# Side-chain replacements in a nanobody against a DUF4253 domain-containing protein

The target is a bacterial DUF4253 domain-containing protein.

Target sequence, possibly a single domain: MINLEVIKHYQTNGINCDVTTKDVINKLQDWDRRFGVTISDVEHDQVTVYFQTLPDNLQELAIEIYDFCPDVIDQGYGCMDDMLSMMSESSQEINEEIRALLEGVDMDNPDFGLQILANVLKIEQKVSLWWD

Starting nanobody, numbered sequentially rather than by an antibody scheme: QVQLVESGGGLVQAGGSLRLSCAASGSNSSYSLMGWYRQAPGKQRELVAAIWRGGFIIYADSVKGRFTLSRDNAKNTVYLQMNSLKPEDTAVYYCNVVKEDQYWGQGTQVTVSS

Predicted complex (target, then binder):
Amino acid sequence: MINLEVIKHYQTNGINCDVTTKDVINKLQDWDRRFGVTISDVEHDQVTVYFQTLPDNLQELAIEIYDFCPDVIDQGYGCMDDMLSMMSESSQEINEEIRALLEGVDMDNPDFGLQILANVLKIEQKVSLWWD
Amino acid sequence: QVQLVESGGGLVQAGGSLRLSCAASGSNSSYSLMGWYRQAPGKQRELVAAIWRGGFIIYADSVKGRFTLSRDNAKNTVYLQMNSLKPEDTAVYYCNVVKEDQYWGQGTQVTVSS
Repeated sequence: MINLEVIKHYQTNGINCDVTTKDVINKLQDWDRRFGVTISDVEHDQVTVYFQTLPDNLQELAIEIYDFCPDVIDQGYGCMDDMLSMMSESSQEINEEIRALLEGVDMDNPDFGLQILANVLKIEQKVSLWWD
Repeated sequence: QVQLVESGGGLVQAGGSLRLSCAASGSNSSYSLMGWYRQAPGKQRELVAAIWRGGFIIYADSVKGRFTLSRDNAKNTVYLQMNSLKPEDTAVYYCNVVKEDQYWGQGTQVTVSS
């Protein structure tokens, strides 16, 4: 069973997004049962989650993460188009790390951020959560 | 309103180091993307480095291995450590942050002499 005393100590939550500390604890316990998780970088409004195993359908997990923590997309991977546009305007080429994140991603799809998150889960087996 | 305060620029000899910082002030507590662009005279503004809140970092190929970007989310501050500076790095460096819109600093001059 995952030890969540650090979450209780910091009262980690996303109250501005209607996510309580109890909601955080319940979600982490659910993910631990399903995937095996450890956590790091715990503060009042953030936590990083490491997955020991991943489901076959990473898009479904990405959607679950988005529903729980919208900022991962809305303030994170959903902003990748702005960066790519600026690099293109400056004639800068994307590097290997960015190419790996964009593999199979349709940047014209409004849900491209979820597709990128699925690739991040595959490559890194972790996600950093924050509520702003 | 958002105000960006850049600091740390200046004159340095080739091979030297500088550390730029950019503090975002205003009502907002965090930004999804923070980074640095630069513009040399007669050239287009180019991306130097950018970091997402989750810690994902991108570097321009011309600075990779020499520059290190980091952020302090509690202070809404981004730092650019510039090592092994070359005369080609001479430019005005601009801080950029993205939330819903983009916000730009006024720029800080970095001059690398041979």

Every structure here, and every gain, loss or unchanged result, is a computational estimate rather than a measurement.

## Tyrosine in place of Ile58, arginine in place of Asn96

In the binder's CDR2 loop, Ile58 rests against target Met83, Met87 and Ile98, while Asn96 in CDR3 only grazes target Met86. In the variant with tyrosine and arginine here, the predicted interaction is roughly preserved.

Tyr58 trades target Met83 for Asn95. Arg96 meets target Met86 and forms a salt bridge with Glu89, but binder Gln102 loses Met86, so gains and losses may cancel. The starting design remains the parent, the best design so far, on which each variant is built.

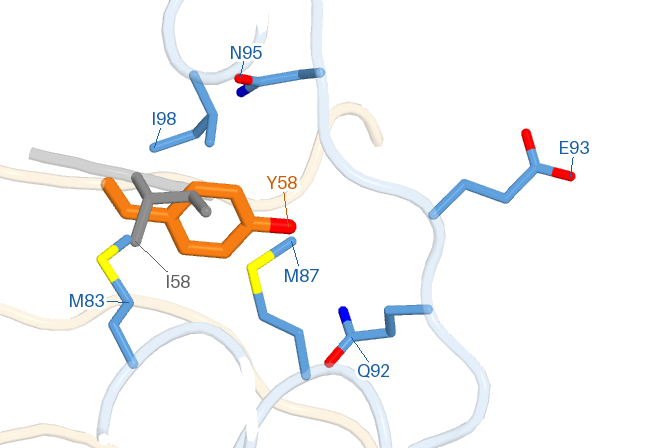
Tyrosine (new, orange) in place of Ile58 (old, gray), with target residues including Met83, Met87, Asn95 and Ile98 in blue. Each close-up shows one of several predicted models, with close polar atoms joined by dashes; the discussion ignores those that don't recur across predictions.

## Threonine in place of Tyr59

Tyr59 in CDR2 makes only glancing contact with target Asn95. Once threonine is introduced, the binder is predicted to be neither appreciably tighter nor weaker.

Thr59 is just as marginal a neighbour of that asparagine, suggesting that the ring contributes little. The parent is unchanged.

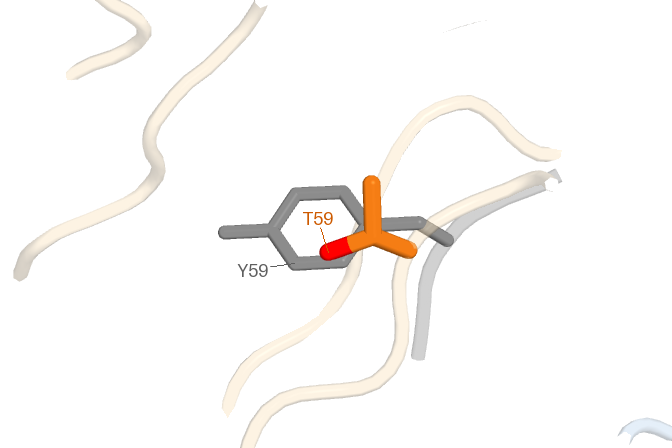
Threonine in place of Tyr59, with no target residue near enough to draw.

## Methionine in place of Arg53, phenylalanine in place of Ile58

Arg53 in CDR2 hydrogen-bonds to target Gln46 and lies against Trp130; binder Ile58 touches target Met83, Met87 and Ile98. Predicted binding after both replacements is about the same.

Met53 keeps the tryptophan contact without the hydrogen bond, and Phe58 exchanges target Met83 for Asn95. Methionine may mimic the nonpolar stem of arginine. Neither replacement is kept.

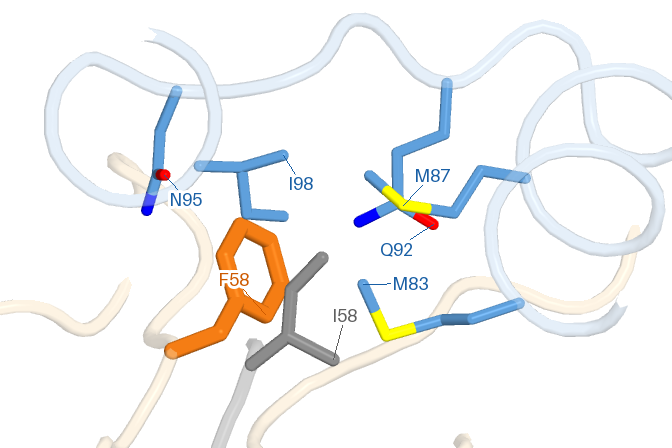
Phenylalanine in place of Ile58, beside target Met83, Met87, Gln92, Asn95 and Ile98.

## Isoleucine in place of Phe56, leucine in place of Gln102

Phe56 in CDR2 contacts target Leu101, and Gln102 in CDR3 contacts target Met86. In the variant with isoleucine and leucine, the modelled interaction is essentially preserved.

Ile56 reaches target Tyr77, Val120 and Glu124 as well as Leu101, while binder Leu102 stays on the methionine. A longer list of neighbours need not mean a better fit, and the parent stands.

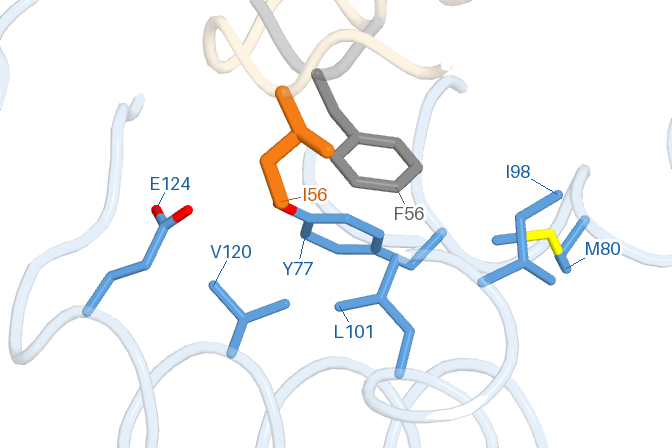
Isoleucine in place of Phe56, among target residues including Tyr77, Leu101, Val120 and Glu124.

## Phenylalanine in place of Trp52, threonine in place of Tyr59

Trp52 in CDR2 sits against target Gly76, Met80 and Met83 and hydrogen-bonds to the glycine's backbone. Binder Tyr59 brushes target Asn95. Once both replacements are introduced, the nanobody becomes a tighter binder in the prediction, and this variant is the new parent.

Phe52 gives up the hydrogen bond and settles against target Tyr77, Cys79 and Met80. The backbone of Thr59 now hydrogen-bonds to target Asn95 and Glu97. Binder Ser32 gains target Cys79, and binder Phe56 gains target Val120 and Ile123. Since threonine alone is neutral, the smaller ring may let the loop reseat, though the gain could require both replacements.

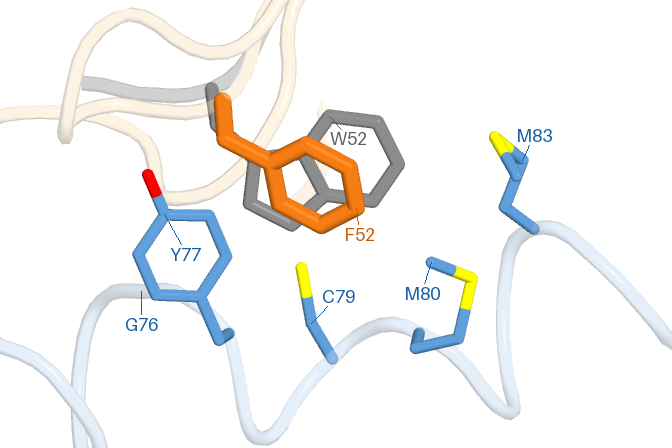
Phenylalanine in place of Trp52, with target Gly76, Tyr77, Cys79, Met80 and Met83.

## Arginine in place of Ser32

Ser32 in CDR1 touches target Gln75 and Cys79 and hydrogen-bonds to the glutamine's backbone. Computed binding after the replacement with arginine is far weaker.

Arg32 cannot be placed reliably, so its contacts offer no explanation. Possibly a long, charged side chain has no room this close to the target helix. The parent keeps serine.

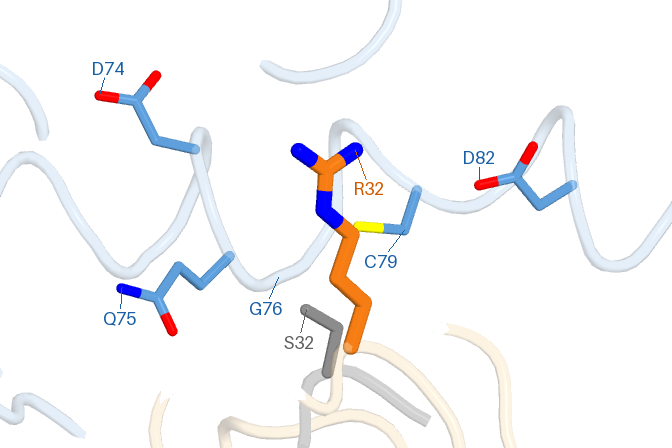
Arginine in place of Ser32, near target Asp74, Gln75, Gly76, Cys79 and Asp82.

## Leucine in place of Phe56

In the current parent, Phe56 contacts target Tyr77, Leu101, Val120, Ile123 and Glu124. In the leucine variant, the predicted interaction is strengthened, and it becomes the parent.

Leu56 itself touches only target Tyr77 and Leu101. Elsewhere, binder Leu47 gains target Met83, binder Ile58 gains target Glu97, and binder Asp61 hydrogen-bonds to target Asn95, although binder Phe52 loses target Cys79. A smaller side chain that is still hydrophobic may allow the surrounding surface to fit more closely.

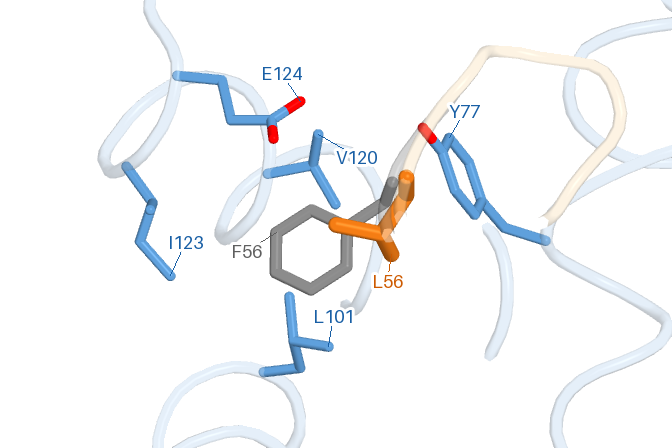
Leucine in place of Phe56, with target Tyr77, Leu101, Val120, Ile123 and Glu124.

## Valine in place of Ile58

Binder Ile58 now lies against target Met83, Glu97 and Ile98. Once valine is introduced, the nanobody is expected to be a weaker binder.

Val58 retains target Met83 and Ile98 but loses Glu97. Valine is one carbon smaller and probably fills this space less well, so isoleucine stays.

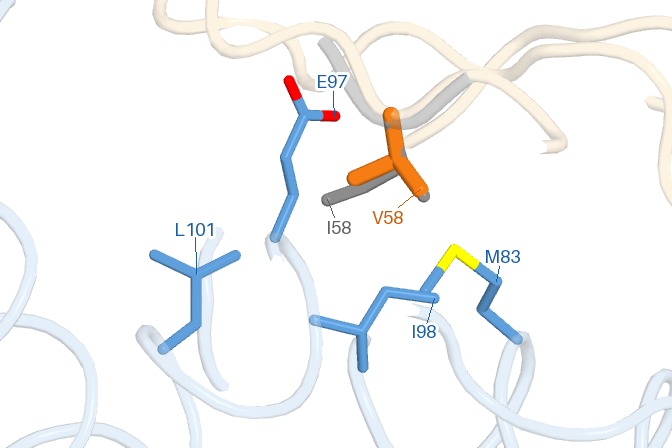
Valine in place of Ile58, beside target Met83, Glu97, Ile98 and Leu101.

## Arginine in place of Ser30, serine in place of Gly54

Ser30 in CDR1 scarcely reaches target Asp132, and the backbone of Gly54 in CDR2 hydrogen-bonds to target Ser128. Modelled binding after these replacements is much weaker, and neither is carried forward.

Locally, the contacts look attractive. Arg30 forms salt bridges with target Glu43 and Asp45 and a hydrogen bond to Gln46. Ser54 keeps the backbone bond and adds a hydrogen bond to target Tyr77. However, binder Ile58 loses target Glu97, and binder Asp61 loses its bond to target Asn95. The new polar contacts may not repay that disturbance and the cost of shedding water, but the two replacements cannot be judged separately.

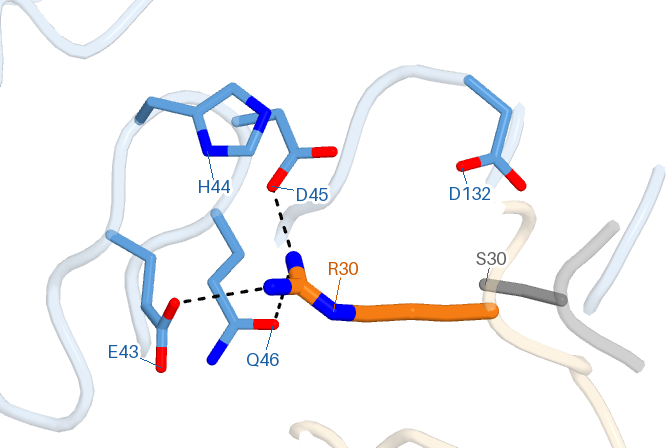
Arginine in place of Ser30, with target Glu43, His44, Asp45, Gln46 and Asp132.

## Phenylalanine in place of Leu56, valine in place of Ile58

Binder Leu56 touches target Tyr77 and Leu101, and binder Ile58 touches target Met83, Glu97 and Ile98. In the variant with phenylalanine and valine, the computed interaction is weakened.

Phe56 adds target Ile123 and Glu124, but Val58 holds only target Ile98, and binder Asp61 parts from target Asn95. This agrees with the single comparisons, which favor leucine at 56 and isoleucine at 58. The parent retains both.

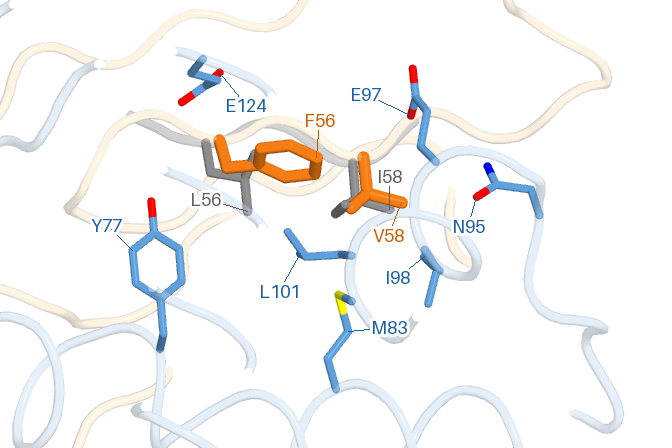
Phenylalanine in place of Leu56 and valine in place of Ile58, with target residues including Tyr77, Met83, Ile98 and Leu101.

## Tryptophan in place of Arg53, valine in place of Leu56

In the parent, Arg53 leans on target Trp130, and Leu56 on target Tyr77 and Leu101. Once tryptophan and valine are introduced, the nanobody is predicted to become a far weaker binder, so both are dropped.

Trp53 contacts target Gln46 and Trp130, while Val56 swaps target Leu101 for Val120. Binder Asp61 again loses target Asn95, though binder Lys99 gains a salt bridge with target Asp132. The bulky ring, the shorter valine or both may shift CDR2 unfavorably.

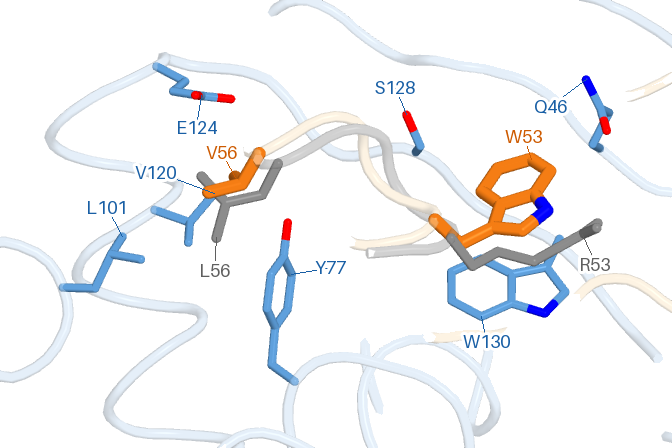
Tryptophan in place of Arg53 and valine in place of Leu56, with target residues including Gln46, Tyr77, Val120 and Trp130.

## Isoleucine in place of Arg53, valine in place of Gly54

Binder Arg53 lies on target Trp130, next to the backbone hydrogen bond between binder Gly54 and target Ser128. Predicted binding after this pair of replacements is far weaker, and the parent stands.

Ile53 keeps the tryptophan contact. Val54 meets target Val72 and Tyr77, but its backbone bond is gone. Despite some gains elsewhere, binder Leu33 and Leu47 lose target Met83, and binder Ser32 loses target Cys79. Glycine may permit a loop shape that serine and valine disfavor, although neither is tested alone.

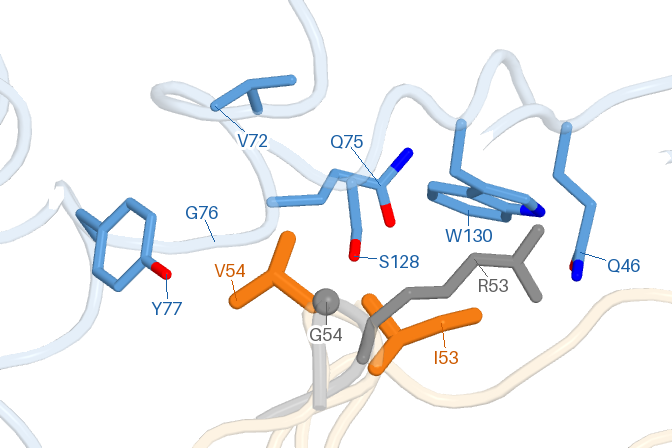
Isoleucine in place of Arg53 and valine in place of Gly54, with target residues including Val72, Tyr77, Ser128 and Trp130.

## Tryptophan in place of Ser32, leucine in place of Arg53

Binder Ser32 nestles against target Gln75 and Cys79, and binder Arg53 against target Trp130. In the variant with tryptophan and leucine, the modelled interaction is greatly weakened, and neither is kept.

Trp32 preserves serine's contacts, including the hydrogen bond, and adds target Gly76 and Trp130, which Leu53 also touches. New hydrogen bonds appear elsewhere, but binder Leu47, Gly54 and Leu56 lose target Met83, Ser128 and Tyr77, respectively. Together with the Arg32 result, this suggests that bulk at 32 disturbs the fit, though Leu53 may contribute.

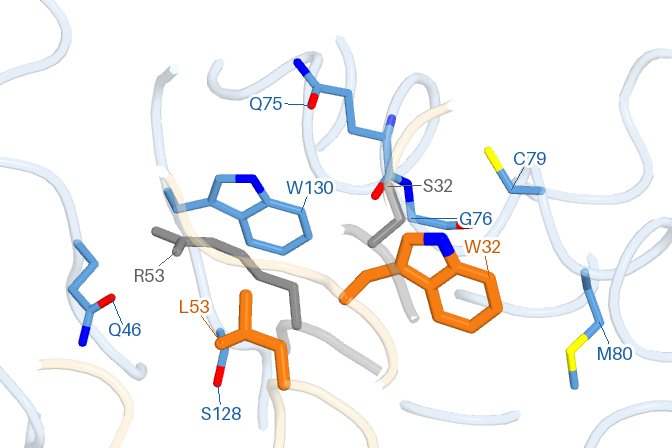
Tryptophan in place of Ser32 and leucine in place of Arg53, with target residues including Gln75, Gly76, Cys79 and Trp130.

## Isoleucine in place of Val98

Val98 in the binder's CDR3 touches target Asp82. Once isoleucine is introduced, the binder is expected to be about as tight as before.

The larger side chain still contacts only that aspartate, so its extra carbon apparently finds little to do. The parent keeps valine.

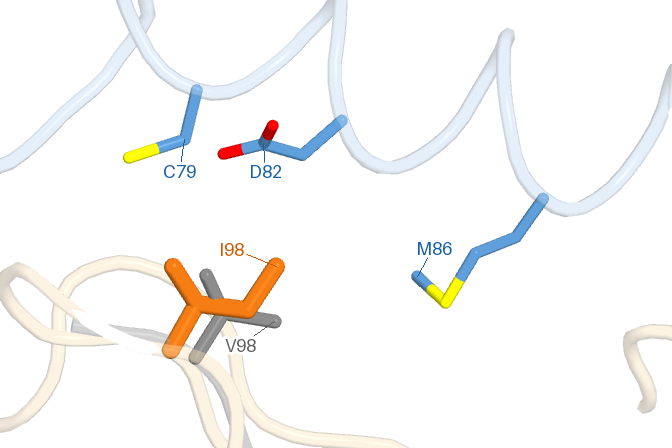
Isoleucine in place of Val98, near target Cys79, Asp82 and Met86.

## Phenylalanine in place of Gln102

Binder Gln102 rests on target Met86. Computed binding after the replacement with phenylalanine is much weaker, leaving the parent unchanged.

Phe102 keeps target Met86 and adds Asp82. Farther away, binder Thr59 loses its backbone bond to target Glu97, and binder Asp61 sits less snugly against target Asn95. A rigid, nonpolar ring may crowd the charged Asp82 of the target and tilt the binder.

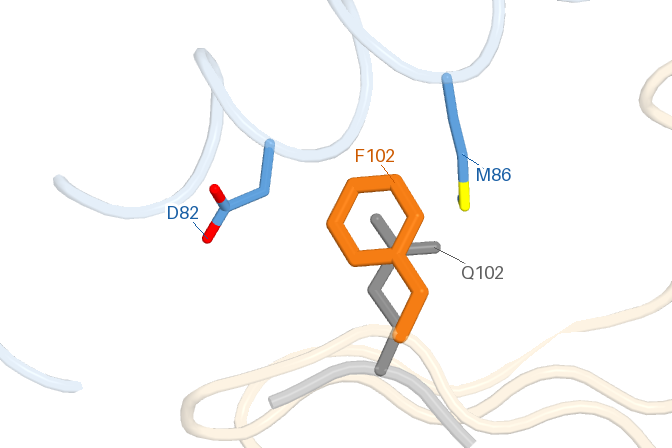
Phenylalanine in place of Gln102, beside target Asp82 and Met86.

## Isoleucine in place of Val98, asparagine in place of Gln102

In CDR3, Val98 contacts target Asp82 and Gln102 contacts target Met86. In the variant with isoleucine and asparagine, the predicted interaction is strengthened, and both replacements are kept.

Binder Ile98 now reaches target Met86 as well as Asp82, while Asn102 only skims the methionine. Because isoleucine alone is neutral, shortening residue 102 may open room for it to make this hydrophobic contact. Asparagine is not tested alone, so that cooperation remains an inference.

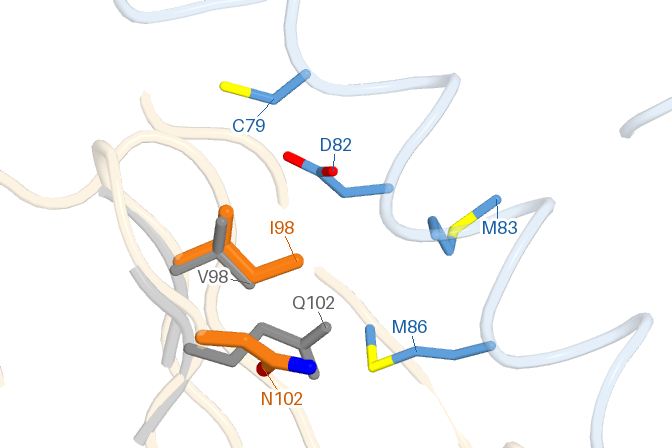
Isoleucine in place of Val98 and asparagine in place of Gln102, with target Cys79, Asp82, Met83 and Met86.

## The resulting design and what the target favors

This last variant is the best overall, carrying Phe52, Leu56, Thr59, Ile98 and Asn102. It is predicted to bind far better than the starting design, with moderate confidence in the modelled interface.

Final sequence: QVQLVESGGGLVQAGGSLRLSCAASGSNSSYSLMGWYRQAPGKQRELVAAIFRGGLIITADSVKGRFTLSRDNAKNTVYLQMNSLKPEDTAVYYCNVIKEDNYWGQGTQVTVSS

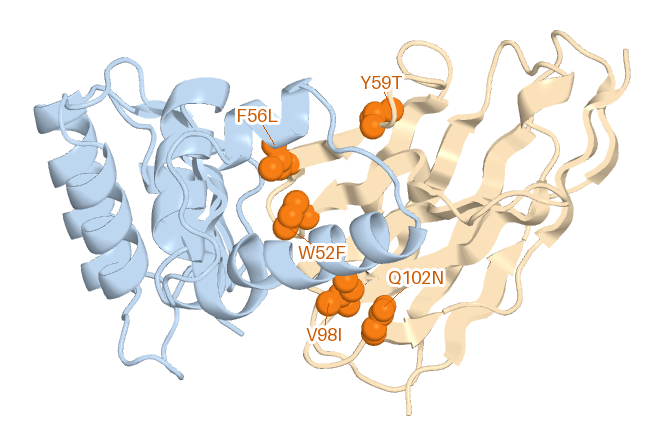
The whole final complex, with the target pale blue, the binder pale orange and side chains that differ from the start as orange spheres.

The predictions favor hydrophobic cover for the target's helical methionines. Binder Phe52 meets target Met80, binder Leu33 and Leu47 meet target Met83, and binder Tyr37, Ile98 and Trp104 gather around target Met86. Polar contacts complete the interface: binder Ser32 with target Gln75, binder Gly54 with target Ser128, and binder Thr59, Asp61 and Lys64 with the target's Asn95 and Glu97 region.

On the binder, the favored side chains are moderate in size: phenylalanine at 52 together with threonine at 59, leucine at 56, and isoleucine at 98 paired with a short asparagine at 102. Position 58 prefers isoleucine to valine, while aromatic rings there are neutral in the pairs tried. At 53, flexible arginine or perhaps methionine appears to suit target Trp130.

The predictions argue against bulk at binder position 32, phenylalanine at 102 and, less certainly, replacing Gly54. Above all, they discourage adding local contacts at the expense of the packing and hydrogen bonds in and around CDR2.